# Fitting a minibinder to an mRNA interferase

The surface covered on this Actinomycetes mRNA interferase consisted of strands and their flanking loops, where hydrophobic patches lay among exposed arginines. All structures and binding changes described here came from a computational model that predicted and assessed the interfaces, and none was measured.

Target sequence: MSPTVGAAALARGEIWLVDLGDPIGHEAAWRRPALVVSDPRLAAVGLAVVLPITRTRRGYATNVELDGALPVISYVQCEQIRTISTDRAVEVLGRVGPVDLARVDQVLRYLLRL

Starting minibinder, 72 residues: GIDQKLLDELMDRIDKVAPGLDSFAYISKGNLIVGLSDANNPAEGILRMSTPEDELTREKVDEFIAKVEAVQ

Predicted starting complex, target first:
Amino acid sequence: MSPTVGAAALARGEIWLVDLGDPIGHEAAWRRPALVVSDPRLAAVGLAVVLPITRTRRGYATNVELDGALPVISYVQCEQIRTISTDRAVEVLGRVGPVDLARVDQVLRYLLRL
Amino acid sequence: GIDQKLLDELMDRIDKVAPGLDSFAYISKGNLIVGLSDANNPAEGILRMSTPEDELTREKVDEFIAKVEAVQ
């Protein structure tokens, strides 16, 4: 199976390994999973909106539990929403199911008052 | 594949040893990757450990925990 998905195809619901390091002050190349929530057409202009994923359960209402998308139960940190350059997207890791994505959408609506 | 019981044990033990750090795990090219980062700065990596996903054994779990203890 080819693991490669083109960087321009960063689609909603995909989990990508992303490099969140700050080039100026934080050059450590520590990569972590993140959920893409933006329209793939944003990737055509070199951007994506992502939510970092952690295994650490903090109990925040803005954290959405994912089951089955990663090797351990993990949490999408919706309050940590950020835009990244697609140059920071390293490798697709998987895809969340529609139920989990809908839960993320619901949390984002509440968080952003949409 | 991964021995899920050992992986779950590893992640639970990491939580106990390093309760103030963020952890995560993923599979890349057949390797289990376990990472730790600063809870207050998710871009700041502290530790990255890897093993082929079918080679996670109790000895490897103990080895990983020793590495986590060393960075505390």
């Amino acid at each position: 199976m080819s693991p490669t998905v083109g960087a321009a195809a960063l689609a909603r619901g995909e989990i990508w390994l992303v490099d969140l390091g700050d080039p100026i002050g934080h050059e450590a190349a520590w990569r972590r999973p993140a959920l893409v929530v933006s329209d793939p057409r944003l990737a055509a202009v070199g951007l994506a909106v992502v939510l970092p994923i952690t295994r650490t359960r903090r109990g925040y209402a803005t954290n959405v539990e994912l089951d089955g998308a990663l090797p351990v139960i993990s949490y999408v940190q919706c309050e940590q929403i950020r835009t990244i350059s697609t140059d920071r997207a390293v490798e697709v890791l998987g895809r969340v199911g529609p139920v989990d994505l809908a839960r993320v959408d619901q949390v984002l609506r509440y968080l952003l008052r949409l | 594949g991964i021995d899920q019981k050992l992986l779950d044990e590893l992640m639970d033990r990491i939580d106990k040893v390093a309760p103030g750090l963020d952890s995560f795990a993923y599979i890349s090219k057949g390797n289990l990757i376990v990472g730790l980062s600063d809870a207050n700065n998710p871009a700041e990596g502290i530790l990255r450990m890897s093993t082929p996903e079918d080679e996670l054994t109790r000895e490897k779990v103990d080895e990983f925990i020793a590495k986590v203890e060393a960075v505390q």

The binder's first strand ran along target T54 to T56, making backbone hydrogen bonds through S23 and setting F24 and Y26 against target P33. Its first helix covered target R55, P71 and V72, while a loop carrying P42 and A43 reached target R32 and L20. Each step mutated the best design so far, called the parent.

## Step 1

Two binder loop residues changed: A to K at position 39 and E to K at position 44. A39 had grazed target R58, and E44 target W30. With both lysines in place, the binder was predicted to outperform the starting design, and it became the parent.

K39 lay against target R58 despite their like charges, while K44 stayed marginal to W30. The long lysine chain at 39 may have added useful packing, but neither mutation was tested alone.

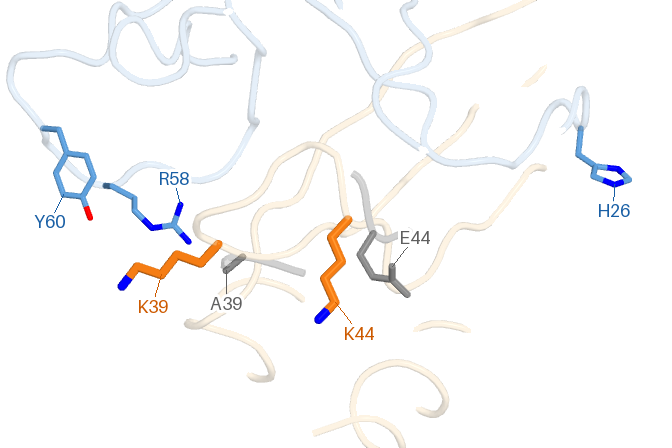
A to K at 39 and E to K at 44, with old side chains gray, new ones orange, and target H26, R58 and Y60 blue. In every panel, a dashed line is a polar contact in that particular model; a bond that most other predictions lack is treated as absent in the text.

## Step 2

The mutations were S to K at position 28 and P to Y at position 42. S28 had hydrogen-bonded to target E91; P42 had nestled among target R32, P52, Q80 and R82, with a backbone hydrogen bond to R32. Given this pair, the binder was expected to bind far worse.

K28 formed a salt bridge with target E91 but approached the positive R31. Y42 lost the backbone bond and the Q80 and R82 contacts, and bonded to target Q77 in place of binder D22. Repulsion and a poorly seated loop could both have contributed.

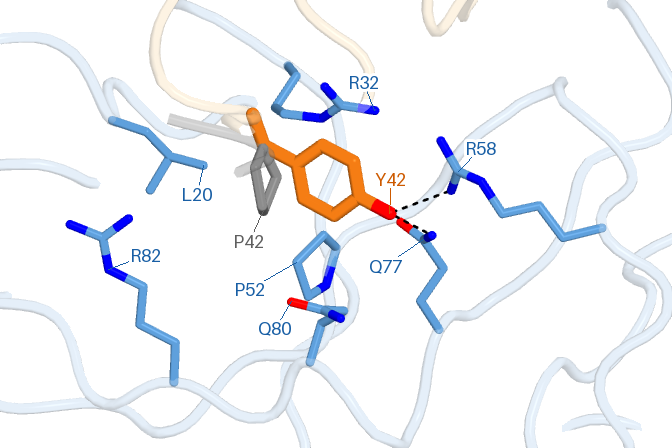
P to Y at 42, with target R32, P52, Q77, Q80 and R82.

## Step 3

Y to A at position 26 came with R to K at position 48. Y26 had covered target L17, P33 and L93, whereas R48, on the third strand, had no steady partner. Engineered into the parent, the mutations loosened predicted binding.

A26 reached only target L93, and K48 brushed R31. The binder shifted, losing salt bridges to target R55 and R58. A methyl group was probably too small for this hydrophobic patch.

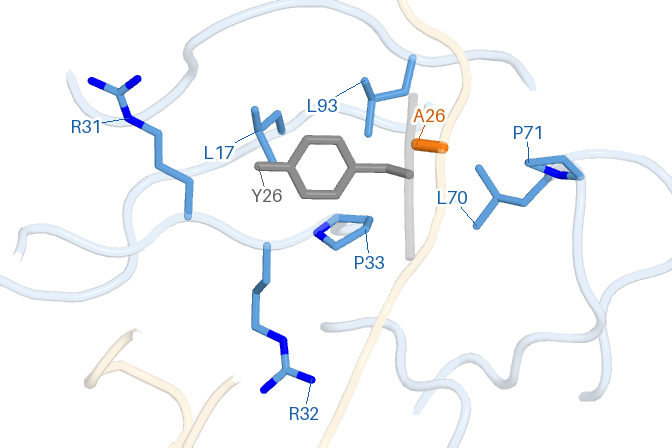
Y to A at 26, with target L17, P33 and L93.

## Step 4

Next came D to N at position 8 and F to H at position 24. Helix residue D8 had skimmed target R55 and V72, and F24 had rested on R32 and P33. The computed outcome was a less stable complex.

N8 skimmed only V72 and H24 kept the ring's partners, but binder P42 lost target R82. The more polar histidine may have stacked less well than phenylalanine.

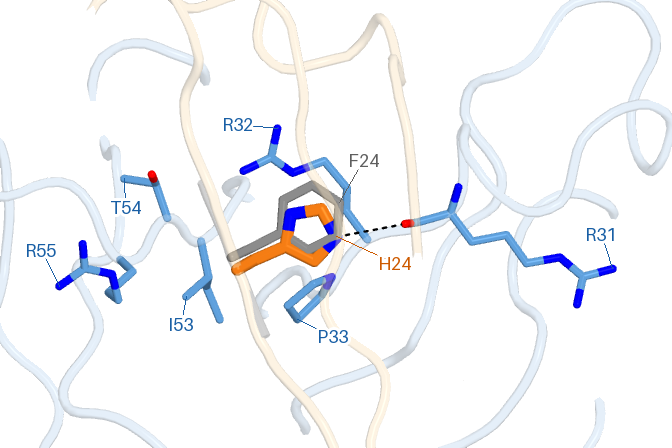
F to H at 24, with target R32 and P33.

## Step 5

This step paired L to Y at position 21 with K to H at position 44. On the first strand, L21 had made a backbone hydrogen bond to target R58; K44 had grazed target W30. The predicted consequence for complex formation was a large loss.

Y21 gave up that bond and merely brushed target T56, while H44 remained near W30. Binder P42 came away from target P52, Q80 and R82, suggesting an unseated loop.

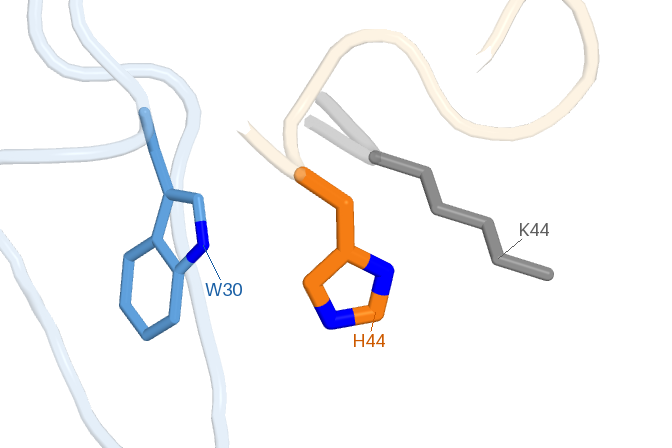
K to H at 44, with target W30.

## Step 6

D to N at position 22 accompanied K to R at position 44. D22 had formed a salt bridge with target R58 and a hydrogen bond with Q77, while K44 lay at the edge of target W30. The variant was expected to fall far short of the parent.

N22 kept just a hydrogen bond to R58, R44 gained nothing, and binder P42 lost target R82. Removing a negative charge beside an arginine was plausibly costly.

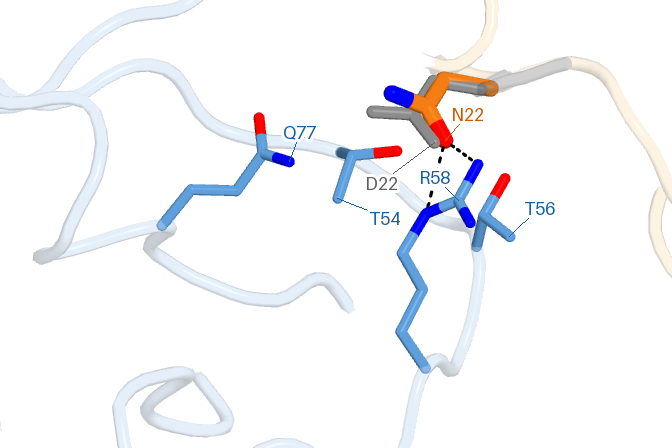
D to N at 22, with target R58 and Q77.

## Step 7

The mutations were D to E at position 12, a helix site salt-bridged to target R55, and P to A at position 42, among target R32, P52, Q80 and R82. With these in place, the modelled binder greatly underperformed the parent.

E12 had no steady contact. A42 kept R32 and P52 and made a backbone bond to Q80, but no longer packed against Q80 or R82. The lost salt bridge or proline's shape and rigidity may have mattered.

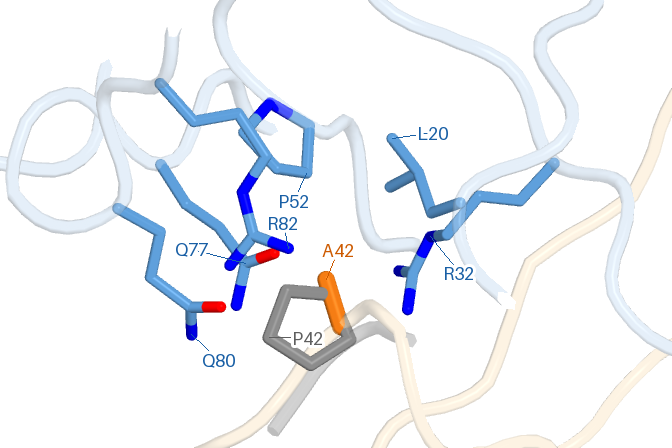
P to A at 42, with target R32, P52, Q80 and R82.

## Step 8

M to R at position 11 joined Y to Q at position 26. M11 had leaned from the helix onto target R55, and Y26 onto L17, P33 and L93. So altered, the binder was predicted to bind far worse.

The model could not place it reliably, leaving its contacts unknown. Arginine facing arginine and an amide on a hydrophobic patch were both plausible liabilities.

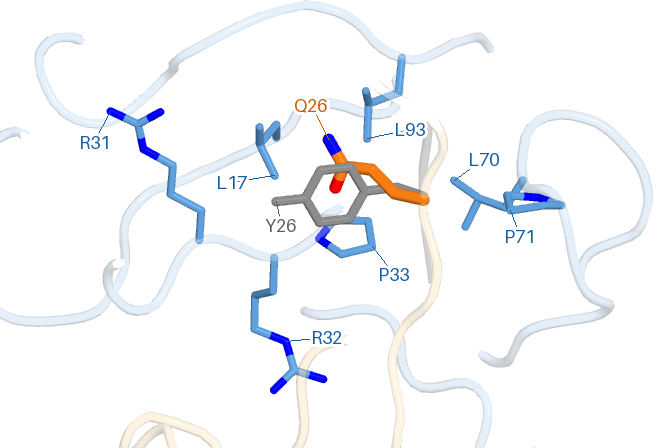
Y to Q at 26, overlaid on the parent's pose, with target L17, P33 and L93.

## Step 9

Here the mutations were F to E at position 24, against target R32 and P33, and S to N at position 28, bonded to target E91. Built into the parent, they sharply loosened computed binding.

E24 gained a salt bridge to target R32 and a hydrogen bond to W30, and N28 still bonded to E91. However, binder P42 lost target P52, Q80 and R82. New polar contacts apparently could not replace the aromatic ring and loop packing.

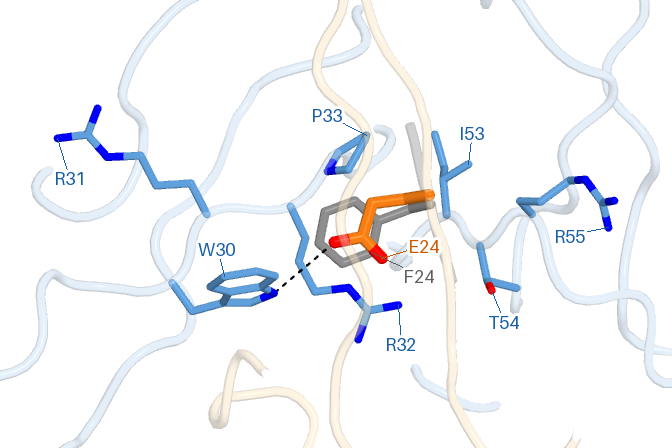
F to E at 24, with target W30, R32 and P33.

## Step 10

L to Y at position 21 returned, with R to E at position 48. L21 had its backbone bond to target R58, and R48 had no lasting contact. The result was a predicted destabilization of the complex.

The backbone bond at 21 moved to target T56, and E48 found no partner. Binder D22 lost target Q77 and P42 lost R32, which may explain the decline.

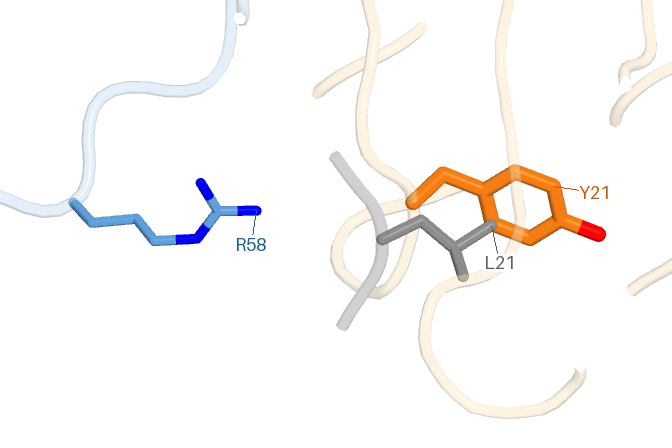
L to Y at 21, with target R58.

## Step 11

The third strand received I to V at position 46 and R to Q at position 48. I46 had grazed target W30, while R48 engaged nothing steadily. Complex formation showed a predicted gain, and both mutations were carried forward.

V46 made no steady contact, and Q48 only brushed target A28 and A29. These contacts did not explain the improvement.

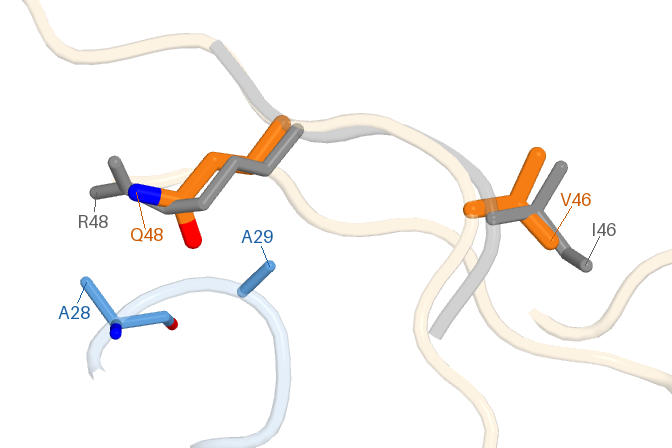
I to V at 46 and R to Q at 48, with target A28 and A29.

## Step 12

M to W at position 11 came with S to H at position 23. M11 had rested on target R55, and S23 had hydrogen-bonded along target T54 to T56. Given both, the variant was expected to bind far less well than the parent.

W11 contacted target R55 and V72; H23 kept the bonds and pressed against R55 and T56. Yet binder L7, D12 and A25 lost target P71, R55 and V72, respectively. The extra bulk probably displaced these neighbours.

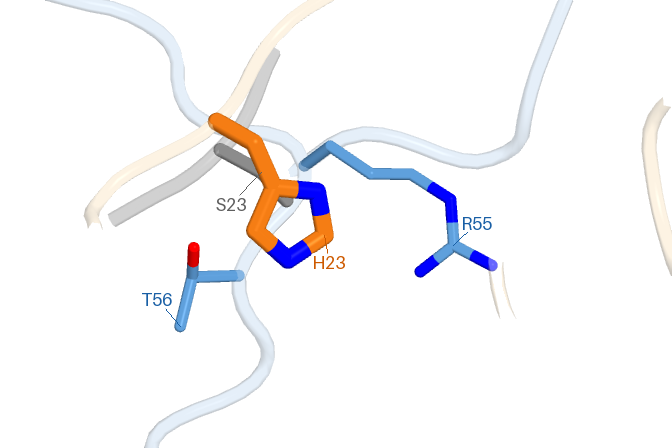
S to H at 23, with target R55 and T56.

## Step 13

The mutations were F to W at position 24, over target R32 and P33, and A to D at position 43, against target L20. With both in place, the binder underperformed the parent in the prediction.

W24 added a hydrogen bond to the target R31 backbone, and D43 a salt bridge to target R82. Binder S37 and P42 lost contacts with R32, and P42 also with P52, perhaps because the larger ring crowded that region.

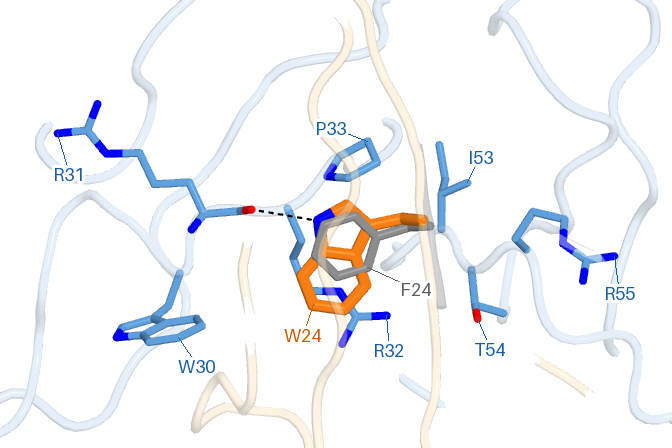
F to W at 24, with target R31, R32 and P33.

## Step 14

Y to L at position 26 was paired with K to L at position 44. Y26 had spanned target L17, P33 and L93, and K44 had skimmed W30. With these leucines, the binder was expected to bind far worse.

L26 missed target L17, L44 had no steady partner, and binder P42 lost target R32. Hydrophobicity without tyrosine's reach may have been insufficient at 26.

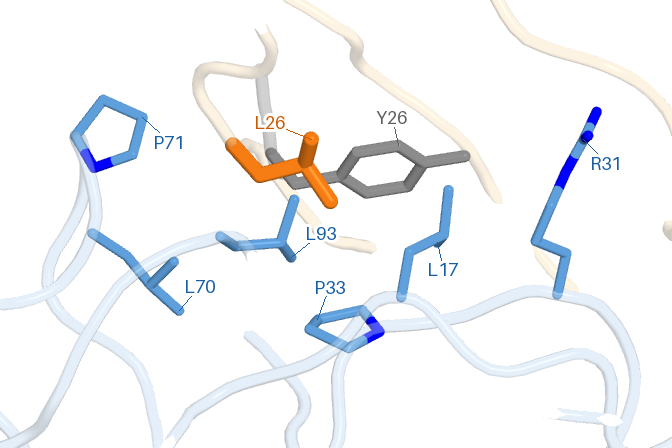
Y to L at 26, with target L17, P33 and L93.

## Step 15

The loop received N to D at position 40, previously without steady contact, and A to D at position 43, against target L20. Engineered into the parent, they tightened predicted binding and were kept.

D40 grazed target Q80, while D43 retained L20 and formed a salt bridge with R82. Binder F24, S37 and P42 gained contacts with target W30. Negative charge probably suited this basic surface, although step 13 showed that D43 did not guarantee a gain.

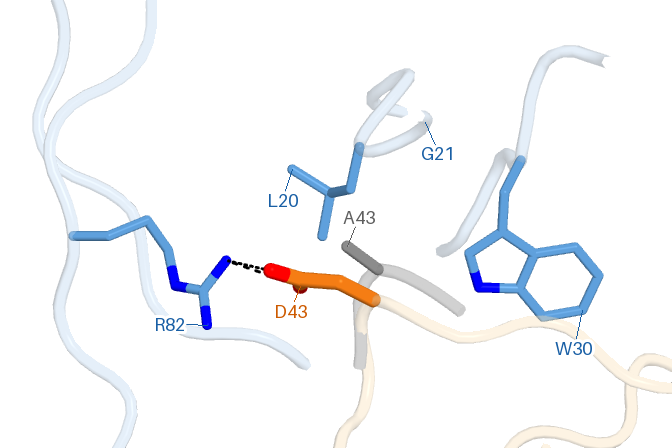
A to D at 43, with target L20, W30 and R82.

## Step 16

F to W at position 24 joined A to W at position 25. F24 had lain against target W30, R32 and P33; A25 had lightly touched target L70, P71 and V72. The computed outcome was a greatly destabilized complex.

W24 again bonded to the target R31 backbone. W25 occupied target P71 and V72, where binder Q4 and L7 lost their contacts, suggesting that it had wedged the helix away.

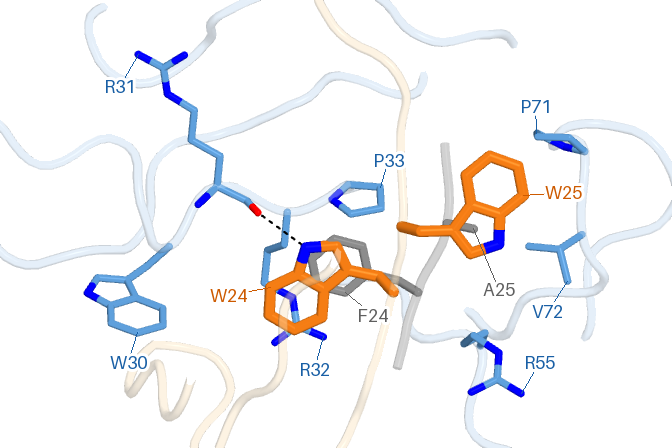
F to W at 24 and A to W at 25, with target R31, R32, P71 and V72.

## Step 17

Next were F to Y at position 24 and P to W at position 42. Both old residues had contacted target W30 and R32, with F24 also on P33 and P42 on P52 and Q80. The predicted consequence was a loss in binding.

Y24 lost W30. W42 spread onto target L20, A34 and R82, and binder D43 lost its R82 salt bridge. The indole may have competed with its neighbour for that arginine.

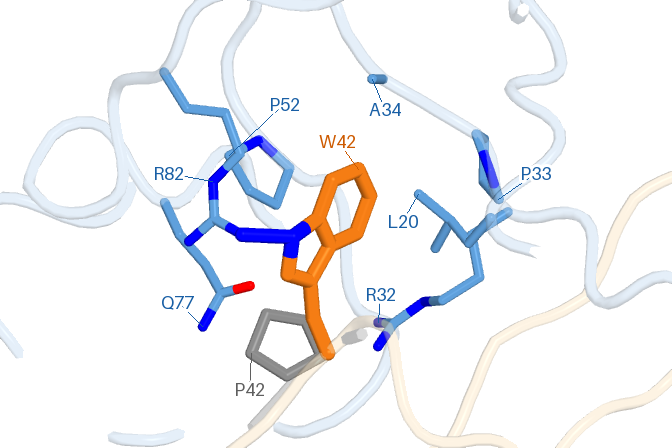
P to W at 42, with target L20, R32, A34, P52 and R82.

## Step 18

D to L at position 8 accompanied K to E at position 39. D8 had grazed target V72, and K39 had lain along target R58 with a backbone hydrogen bond. The variant was expected to fall short of the parent.

L8 stayed peripheral. E39 formed a salt bridge with R58 but lost the backbone bond, and binder D12 lost target R55. Those losses may have outweighed the better charge match.

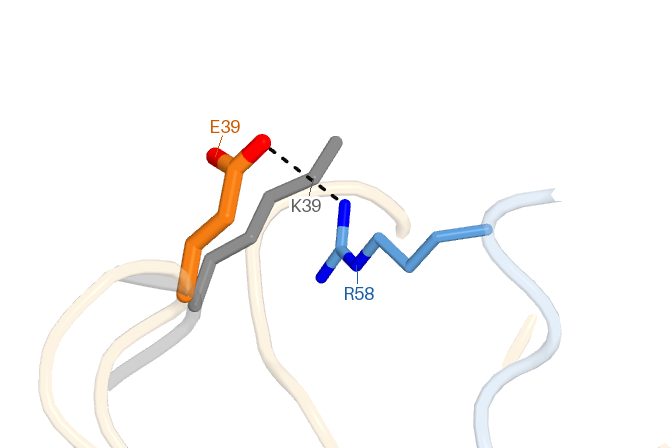
K to E at 39, with target R58.

## What the target wanted

The best design arose in step 15 and carried K39, D40, D43, K44, V46 and Q48. It was predicted to bind far better than the start, with a confidently modelled interface.

Final sequence: GIDQKLLDELMDRIDKVAPGLDSFAYISKGNLIVGLSDKDNPDKGVLQMSTPEDELTREKVDEFIAKVEAVQ

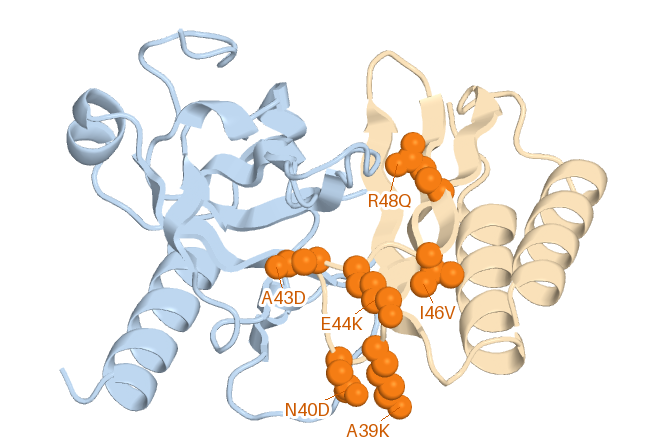
The final complex, with the target pale blue, the binder pale orange and mutated side chains as orange spheres.

Because mutations came in pairs, preferences at single positions remained inferences. On the binder's first strand, the predictions favored acidic D22 beside target R58, small residues at 23 and 25, phenylalanine at 24 over target R32 and P33, and tyrosine at 26 across target L17, P33 and L93. On the helix, they favored keeping L7 against target P71 and V72, and M11 and D12 against R55. In the loop, they favored K39 along target R58, compact P42 against R32 and P52, and acidic D43 facing R82.

The predictions disfavored shrinking Y26, enlarging the strand's side chains, replacing P42, or gaining a salt bridge at the expense of existing packing and backbone bonds. They favored changes at the rim that left the central contacts seated.